# Recognition of a HicB Antitoxin by an Antibody Fv

A tyrosine stands on a helix of the target, its aromatic ring flanked by an aspartate and a glutamate. It belongs to a HicB family antitoxin from an Aeromonas type II toxin-antitoxin system; the sequence used here may be a single domain of that protein.

Target: MEIKLTMSKKDNGEYAVLFMGTEVISFGESVYKTDGDKIYEALVNMFAKGVEIGANAERKGLSGVSVTED

Starting antibody: VH: EVQLVESGGDLVKPGGSLKLSCAASGFTISDYPMSWVRQTPDKRLEWVATIYPGLGNTYYPDTVKGRFTISRDNAKNTLYLQMSSLKSEDTAMYYCTRRVVFSLSPKYAKDYWGQGTSVTVSS VL: NIMMTQSPSSLAVSAGEKVTMNCKSSQSLSGSSSGLNYLAWYQQKPGQSPKLLIYWASSRASGVPDRFTGSGSGTDFTLTISSVQTEDLAVYYCHQYSIDLRWTFGGGTKLEIK

Modelled complex:
């Protein structure tokens, strides 16, 4: 299943980002015009990175996930 | 299997117009960010347009903004690049791309590029 | 716009040798909250379209051999080929895809096999 996000305009004038039909976040038109697709890109990349971290932890037999920054 | 096939490249005079097409198969183009990237004769790569899923917002570099328009026809699963006020510096091979997409199941990261269509702007 | 500078512009090596090529951006490509570096490496073989090799500066795309290693962060990035094969003859491009959505490519490094 490829990561797909959609963005739709709500009846209240806000814009929502949806993952598999579930609203993840919503924001006003000024945020949408300035940053809407930037938020889309950030969410896709962070979600994909989270999956990569989880898959690596499972492959190594770890009972949890730890993130080490250098 | 994902395929992207560009067409519509031609020889045109400066100031002319041209519309490129990119026929997509193996996926729905409205579900992903889709882009045009050109390669000039000196082999440099330049991003020239992107259209986003859902509401279909579009993005362009200053070099082509106001002259180029990216669009899609979801019924035909086809991406377009309308070019106007063409200049000699627009001479390039034009590629249609599906930008890198991450899959959860099966896990992968891939992008796809077409074969390109050649545009020459010459007096 | 973020300028991308690659070096060298070309190099020639024998099969089996190690190759290092560099990419420098005029601004940091690191996401402020994510820490991800929005830097990709592309390979373009003669007569072919570009192909993604590396994303997030160091992650290999699907089907890319282990001999390709991306490294670096912020503004300085490196692509290393640990043991060059004859099929690696190509031009290599770095590409920034920062979330400002105004993307640019480096000028390329041409790799030749002696």
């Amino acid at each position: 299943m490829e990561i797909k996000l959609t963005m739709s305009k709500k009846d209240n004038g806000e814009y929502a980002v949806l993952f598999m039909g579930t609203e993840v976040i919503s924001f006003g038109e000024s945020v949408y015009k300035t940053d809407g697709d930037k938020i889309y890109e950030a969410l896709v990349n962070m979600f994909a990175k989270g999956v990569e971290i989880g898959a690596n932890a499972e492959r190594k037999g770890l009972s949890g996930v730890s993130v080490t920054e250098d | 299997e994902v395929q992207l096939v560009e067409s519509g490249g031609d020889l045109v005079k400066p100031g002319g117009s041209l519309k490129l097409s990119c026929a997509a198969s193996g996926f729905t183009i409205s579900d992903y960010p889709m882009s045009w990237v050109r390669q000039t004769p000196d082999k440099r790569l330049e991003w020239v347009a992107t259209i986003y899923p859902g509401l279909g917002n579009t993005y362009y570099p200053d070099t082509v903004k106001g002259r180029f328009t990216i669009s899609r026809d979801n019924a035909k699963n086809t991406l377009y690049l309308q070019m106007s006020s063409l200049k000699s510096e627009d001479t390039a091979m034009y590629y249609c791309t599906r930008r890198v997409v991450f899959s959860l199941s099966p896990k992968y990261a891939k992008d796809y590029w077409g074969q390109g269509t050649s545009v020459t702007v010459s007096s | 716009n973020i300028m991308m500078t690659q070096s060298p512009s070309s190099l020639a090596v024998s099969a089996g040798e190690k190759v290092t090529m560099n990419c420098k951006s005029s601004q940091s490509l690191s996401g402020s909250s994510s820490g991800l570096n929005y830097l990709a490496w592309y390979q373009q073989k003669p007569g072919q379209s570009p192909k993604l090799l590396i994303y997030w500066a160091s992650s290999r795309a699907s089907g890319v051999p282990d001999r390709f290693t991306g490294s670096g962060s912020g503004t300085d990035f490196t692509l290393t080929i640990s043991s060059v094969q004859t099929e690696d003859l190509a031009v290599y491009y770095c590409h920034q895809y920062s979330i400002d959505l105004r993307w640019t490519f480096g000028g390329g490094t041409k790799l030749e096999i002696k």

Antibody residues carry H: or L: for the heavy or light chain, and target residues have no prefix. Numbering runs sequentially along each chain rather than following an antibody scheme. All structures and outcomes here come from computation, not from laboratory measurement.

The tyrosine, Y40, lies with D37 and E41 against the heavy chain. The light chain follows the helix toward N45 and K49, while CDR-H3 runs alongside the target's N-terminus. The starting antibody is the first running best.

## The acidic face of the helix

The first design makes the change H:Y59F and comes out behind in the prediction. The CDR-H2 tyrosine rests against D37 and hydrogen-bonds to it, whereas phenylalanine gives no reliable model of the complex. Since only the hydroxyl is removed, its bond to the aspartate probably matters.

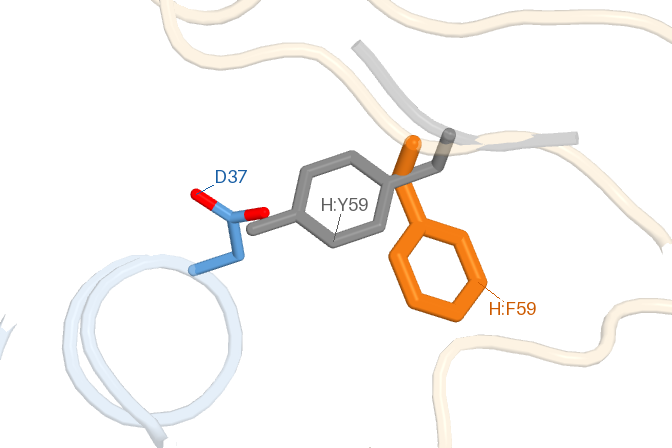
H:Y59F beside D37, with the old side chain in gray, the new one in orange and the target in blue. Throughout, dashed lines are the polar contacts of just the one model drawn; the text goes by what most predictions agree on, which may be fewer bonds.

With H:Y52K and H:Y108K together, predicted affinity is far lower. H:Y52 lies across D37, Y40 and E41 and hydrogen-bonds to E41, while H:Y108 bonds to E2. Lysines might seem to suit these acidic partners, but they lack the flat rings, and no dependable binding mode emerges. Neither change can be blamed separately.

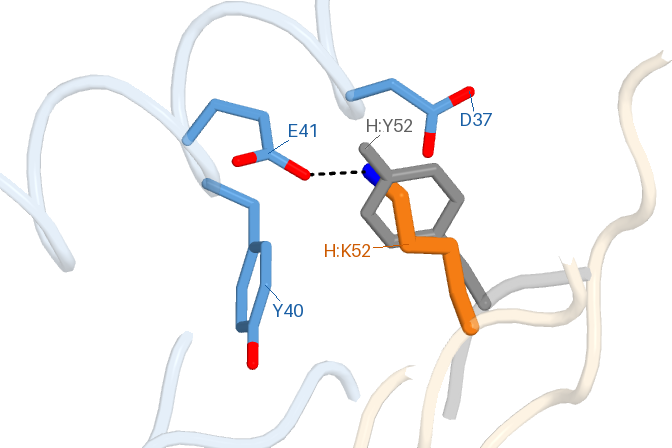
H:Y52K with target residues D37, Y40 and E41.

H:Y52I alone greatly reduces predicted binding. The antibody again cannot be placed with confidence. Isoleucine offers neither a broad aromatic face nor a donor for E41, which suggests that hydrophobicity is not enough here. The starting antibody remains the running best.

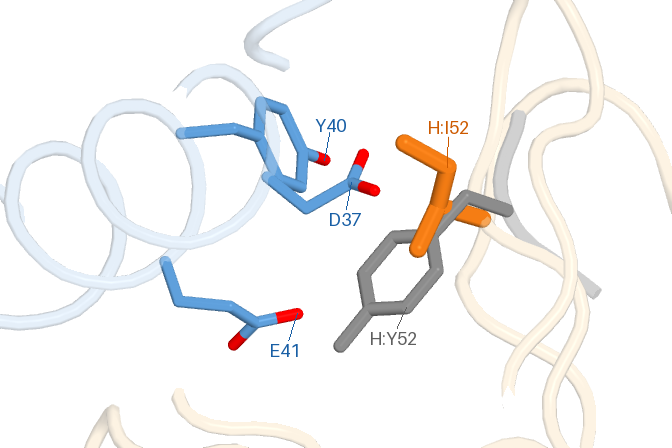
H:Y52I with target residues D37, Y40 and E41.

## The N-terminal segment

Pairing H:S103Y with H:L104F in CDR-H3 improves predicted binding, and both changes enter the running best. At H:103, serine's hydrogen bond to the M1 backbone gives way to a tyrosine lying against M1 and E2. H:F104 keeps the main-chain bond to M1 and the contacts with I3 and V51, leaving F47 but adding packing on M1.

Elsewhere, H:K107 gains a salt bridge to E52, H:R98 loses one to E2, and H:P53 trades its contact with Y40 for a backbone bond to Y32. The rings plausibly cover the N-terminus better, though their separate contributions are unknown.

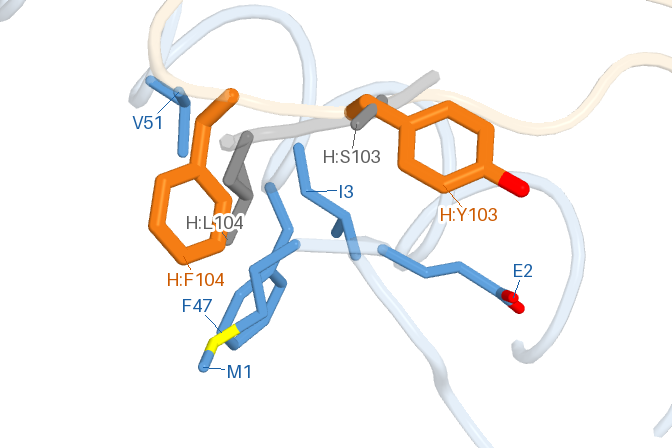
H:S103Y and H:L104F among target residues M1, E2, I3, F47 and V51.

## The Y15–Y32 edge and the light-chain flank

A design carrying H:G54D and H:L55R has lower predicted affinity than the new running best. The aspartate, like the glycine before it, only grazes the target near M7 and Y32. Arginine preserves the backbone bond to Y32 but loses leucine's packing on Y15 and Y32. Neither charge finds a salt bridge, so either may carry an unrewarded cost.

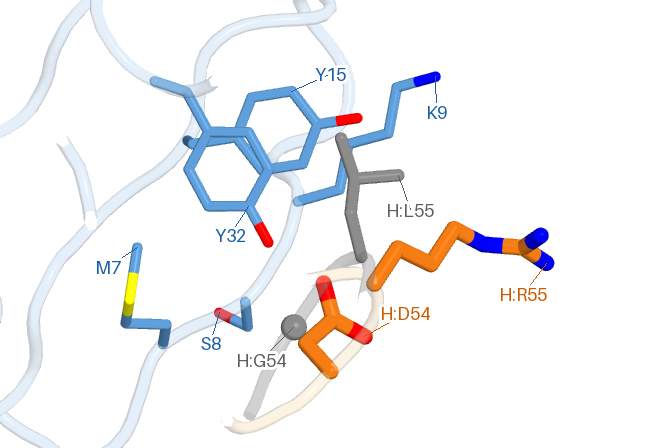
H:G54D and H:L55R near target residues M7, S8, Y15 and Y32.

Combining H:D31Y with L:W56F puts the design far behind in the prediction. H:D31 forms a salt bridge with K4, and L:W56 hydrogen-bonds to N45 while covering N45, A48, K49 and E52. The replacements remove a charge and the indole's donor, and no trustworthy complex results. Either loss, or both, could be responsible.

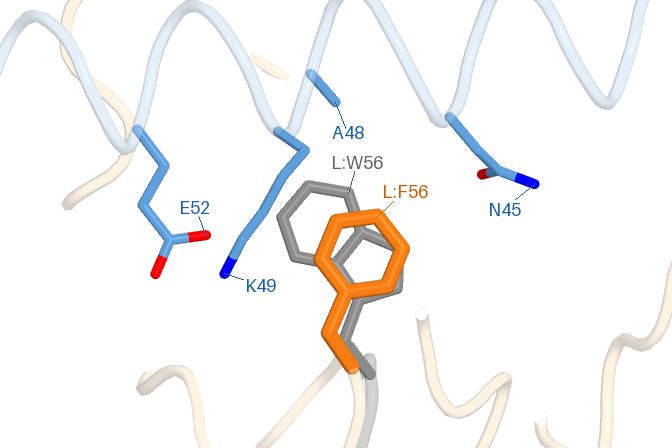
L:W56F with target residues N45, A48, K49 and E52.

Predicted binding is sharply reduced by H:L55E. Leucine sits against Y15 and Y32, whereas the glutamate design has no well-defined placement. A carboxylate is costly to strip of water, and this aromatic edge probably offers little in return.

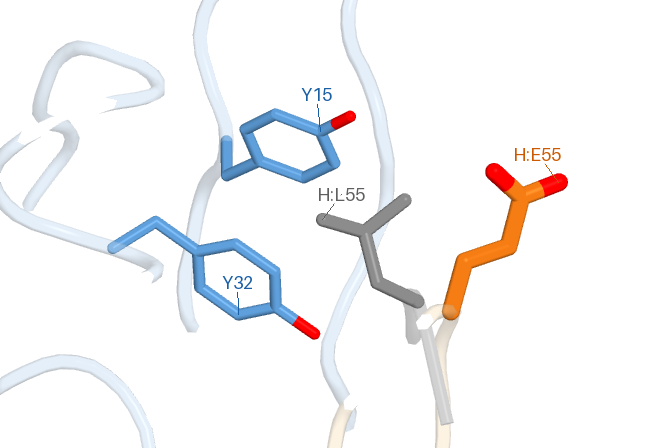
H:L55E laid onto the earlier design's pose, beside target residues Y15 and Y32.

L:L36W, in CDR-L1, lowers predicted affinity. Leucine touches N45 and K49; tryptophan keeps K49 but exchanges N45 for M46. Nearby, E52 loses its salt bridge to H:K107 and gains a hydrogen bond from L:S59. These trades do not clearly explain the decline, and leucine stays.

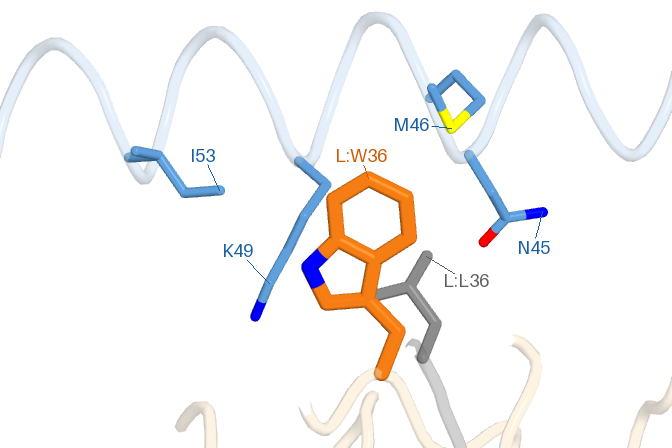
L:L36W with target residues N45, M46, K49 and I53.

The design with H:L55G comes out ahead in the prediction and becomes the running best. Glycine gives up the packing on Y15 and Y32 but retains the backbone bond to Y32. H:P53 releases its own bond to Y32 and returns to Y40, while H:N57 settles against Y32. The loop may fit better without a side chain here, which would also agree with the arginine and glutamate results.

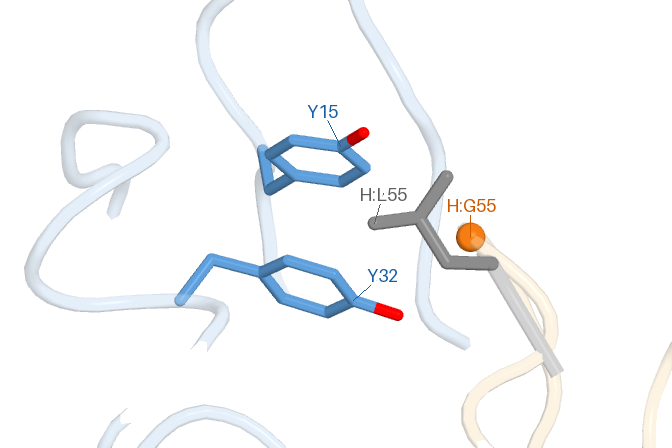
H:L55G beside target residues Y15 and Y32.

## The CDR3 loops and their surroundings

With H:F104G, predicted binding is reduced. Phenylalanine contacts M1, E2, I3, F19, M20 and V51, but glycine merely brushes V51 and E52. The main-chain bond to M1 disappears, as does that between H:F102 and I3. The large side chain appears both to cover a mostly hydrophobic patch and to hold the backbones in register, and it is retained.

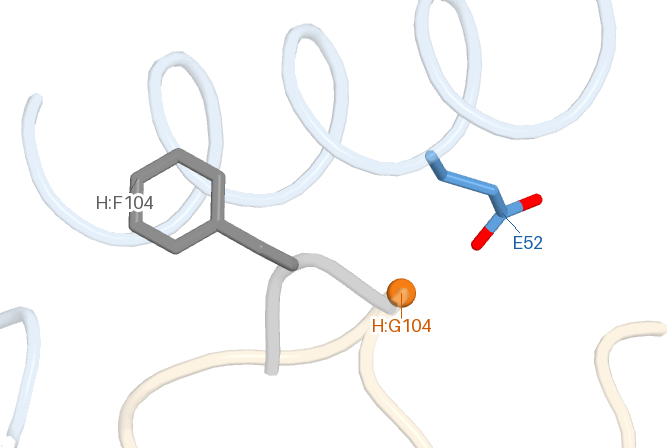
H:F104G near target residue E52, with the old binder laid onto the new pose.

Predicted affinity is higher after L:Y97L, which joins the running best. This CDR-L3 tyrosine has no consistent contact with the target, and leucine scarcely reaches E41. L:L101 gains packing on E41, while contacts including the salt bridge from H:K107 to E52 are lost. Direct contacts do not account for the gain; an adjustment of the neighbouring loops is one possibility.

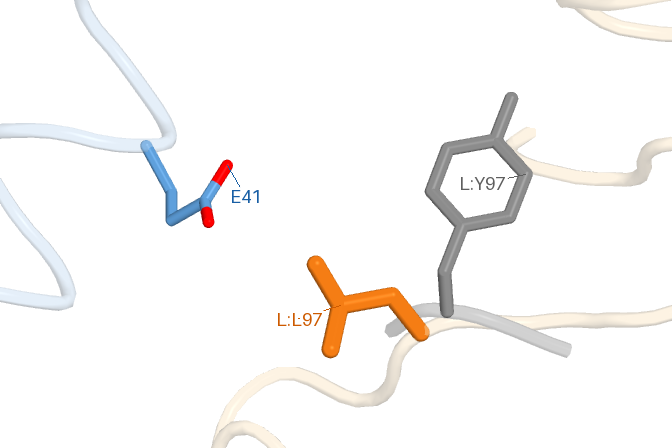
L:Y97L near target residue E41.

The framework change L:Y55K leaves the design far behind in the prediction. The tyrosine only skims E52, yet lysine yields no credible complex despite its complementary charge. So faint a contact explains little, and the ring may instead support the surrounding loops.

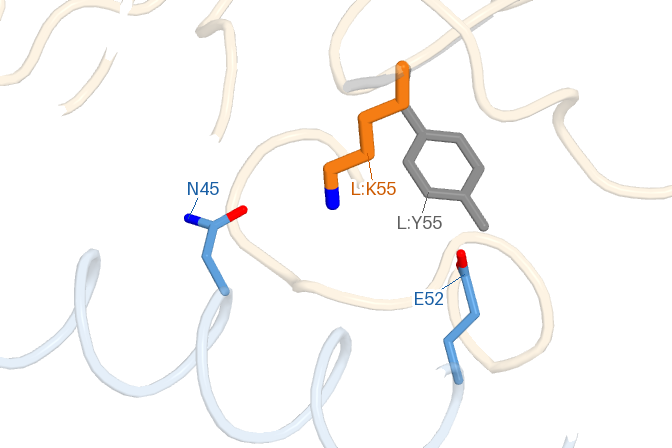
L:Y55K laid onto the earlier design's pose, with target residues N45 and E52.

For H:R99G, predicted affinity is much lower. The CDR-H3 arginine forms a salt bridge with E41 in the running best, and without it the binding mode is uncertain. Losing the charge pair is a likely cause, although glycine may also loosen the loop.

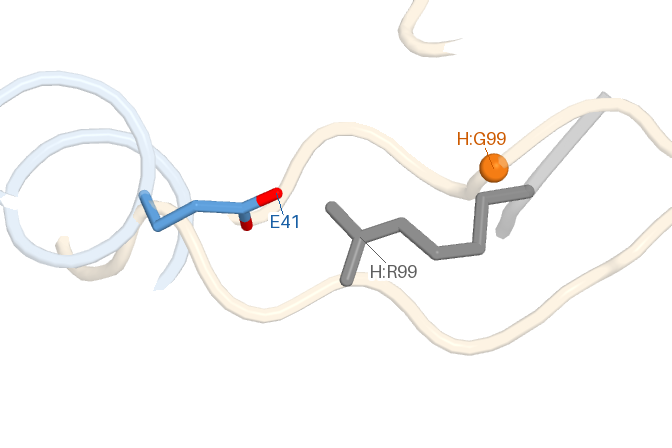
H:R99G laid onto the earlier design's pose, beside target residue E41.

## The surfaces around Y40, Y32 and N45

H:P33W strongly reduces predicted binding. The compact CDR-H1 proline sits against Y40, and the tryptophan design cannot be reliably positioned. There is probably too little room for an indole so close to the helix.

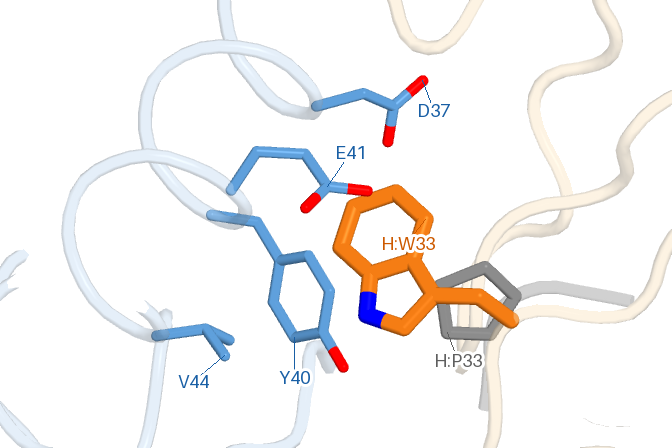
H:P33W laid onto the earlier design's pose, with target residues D37, Y40, E41 and V44.

Restoring leucine through H:G55L puts the design behind in the prediction. Packing on Y15 and Y32 returns, as does the salt bridge from H:K107 to E52, while H:F104 loses contact with E2. Glycine is thus preferred with either light chain tried, a reminder that added contacts need not mean a better fit.

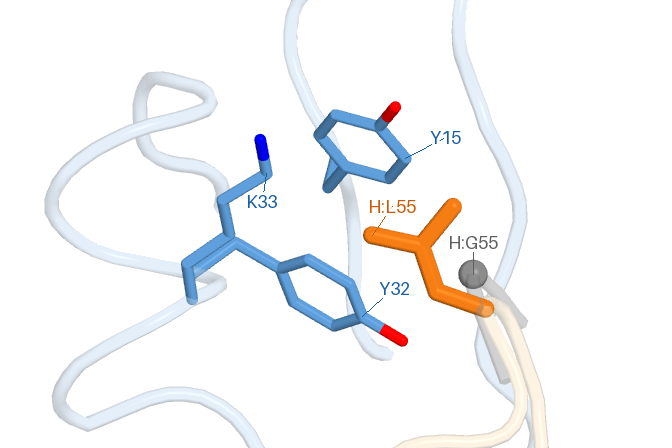
H:G55L with target residues Y15, Y32 and K33.

With L:W56M in CDR-L2, predicted affinity is far lower. Tryptophan hydrogen-bonds to N45 and spans N45, A48 and K49. Methionine keeps only the packing on N45, and the antibody shifts on the target. A flexible thioether apparently cannot replace a broad, rigid ring bearing a donor.

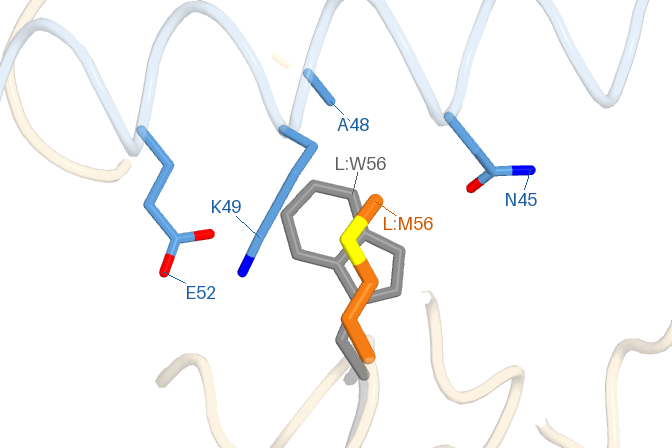
L:W56M with target residues N45, A48, K49 and E52.

## The interface as a whole

The best design overall carries H:L55G, H:S103Y, H:L104F and L:Y97L, and comes out far ahead of the starting antibody in the prediction.

Final antibody: VH: EVQLVESGGDLVKPGGSLKLSCAASGFTISDYPMSWVRQTPDKRLEWVATIYPGGGNTYYPDTVKGRFTISRDNAKNTLYLQMSSLKSEDTAMYYCTRRVVFYFSPKYAKDYWGQGTSVTVSS VL: NIMMTQSPSSLAVSAGEKVTMNCKSSQSLSGSSSGLNYLAWYQQKPGQSPKLLIYWASSRASGVPDRFTGSGSGTDFTLTISSVQTEDLAVYYCHQLSIDLRWTFGGGTKLEIK

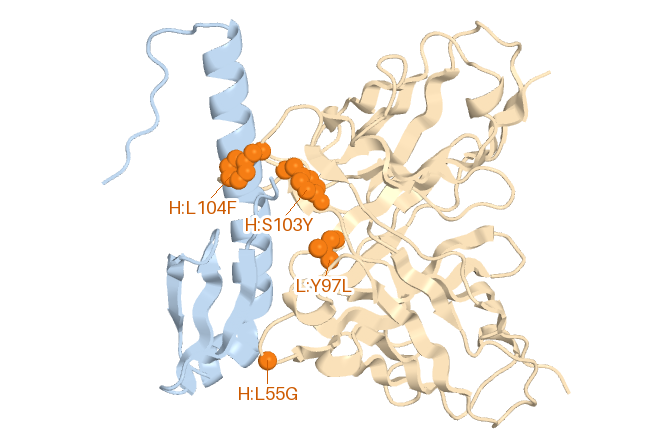
The final complex, with the target in pale blue, the binder in pale orange and the side chains that differ from the start as orange spheres.

On the acidic face of the helix, the predictions favor hydrogen-bonding tyrosines at H:52 and H:59, arginine at H:99 opposite E41, and compact proline at H:33 against Y40. Further along, they favor tryptophan at L:56 over N45. At the N-terminus, they favor the aromatic pair H:Y103 and H:F104, with CDR-H3 backbone bonds to M1 and I3. Glycine at H:55 and leucine at L:97 are preferred to the larger residues tried, perhaps through loop fit.

The predictions argue against charge at H:55, tryptophan's bulk at H:33 or L:36, and removing the side chain at H:104. They also discourage swapping tyrosine for lysine, as at L:55, merely because an acidic target residue lies nearby.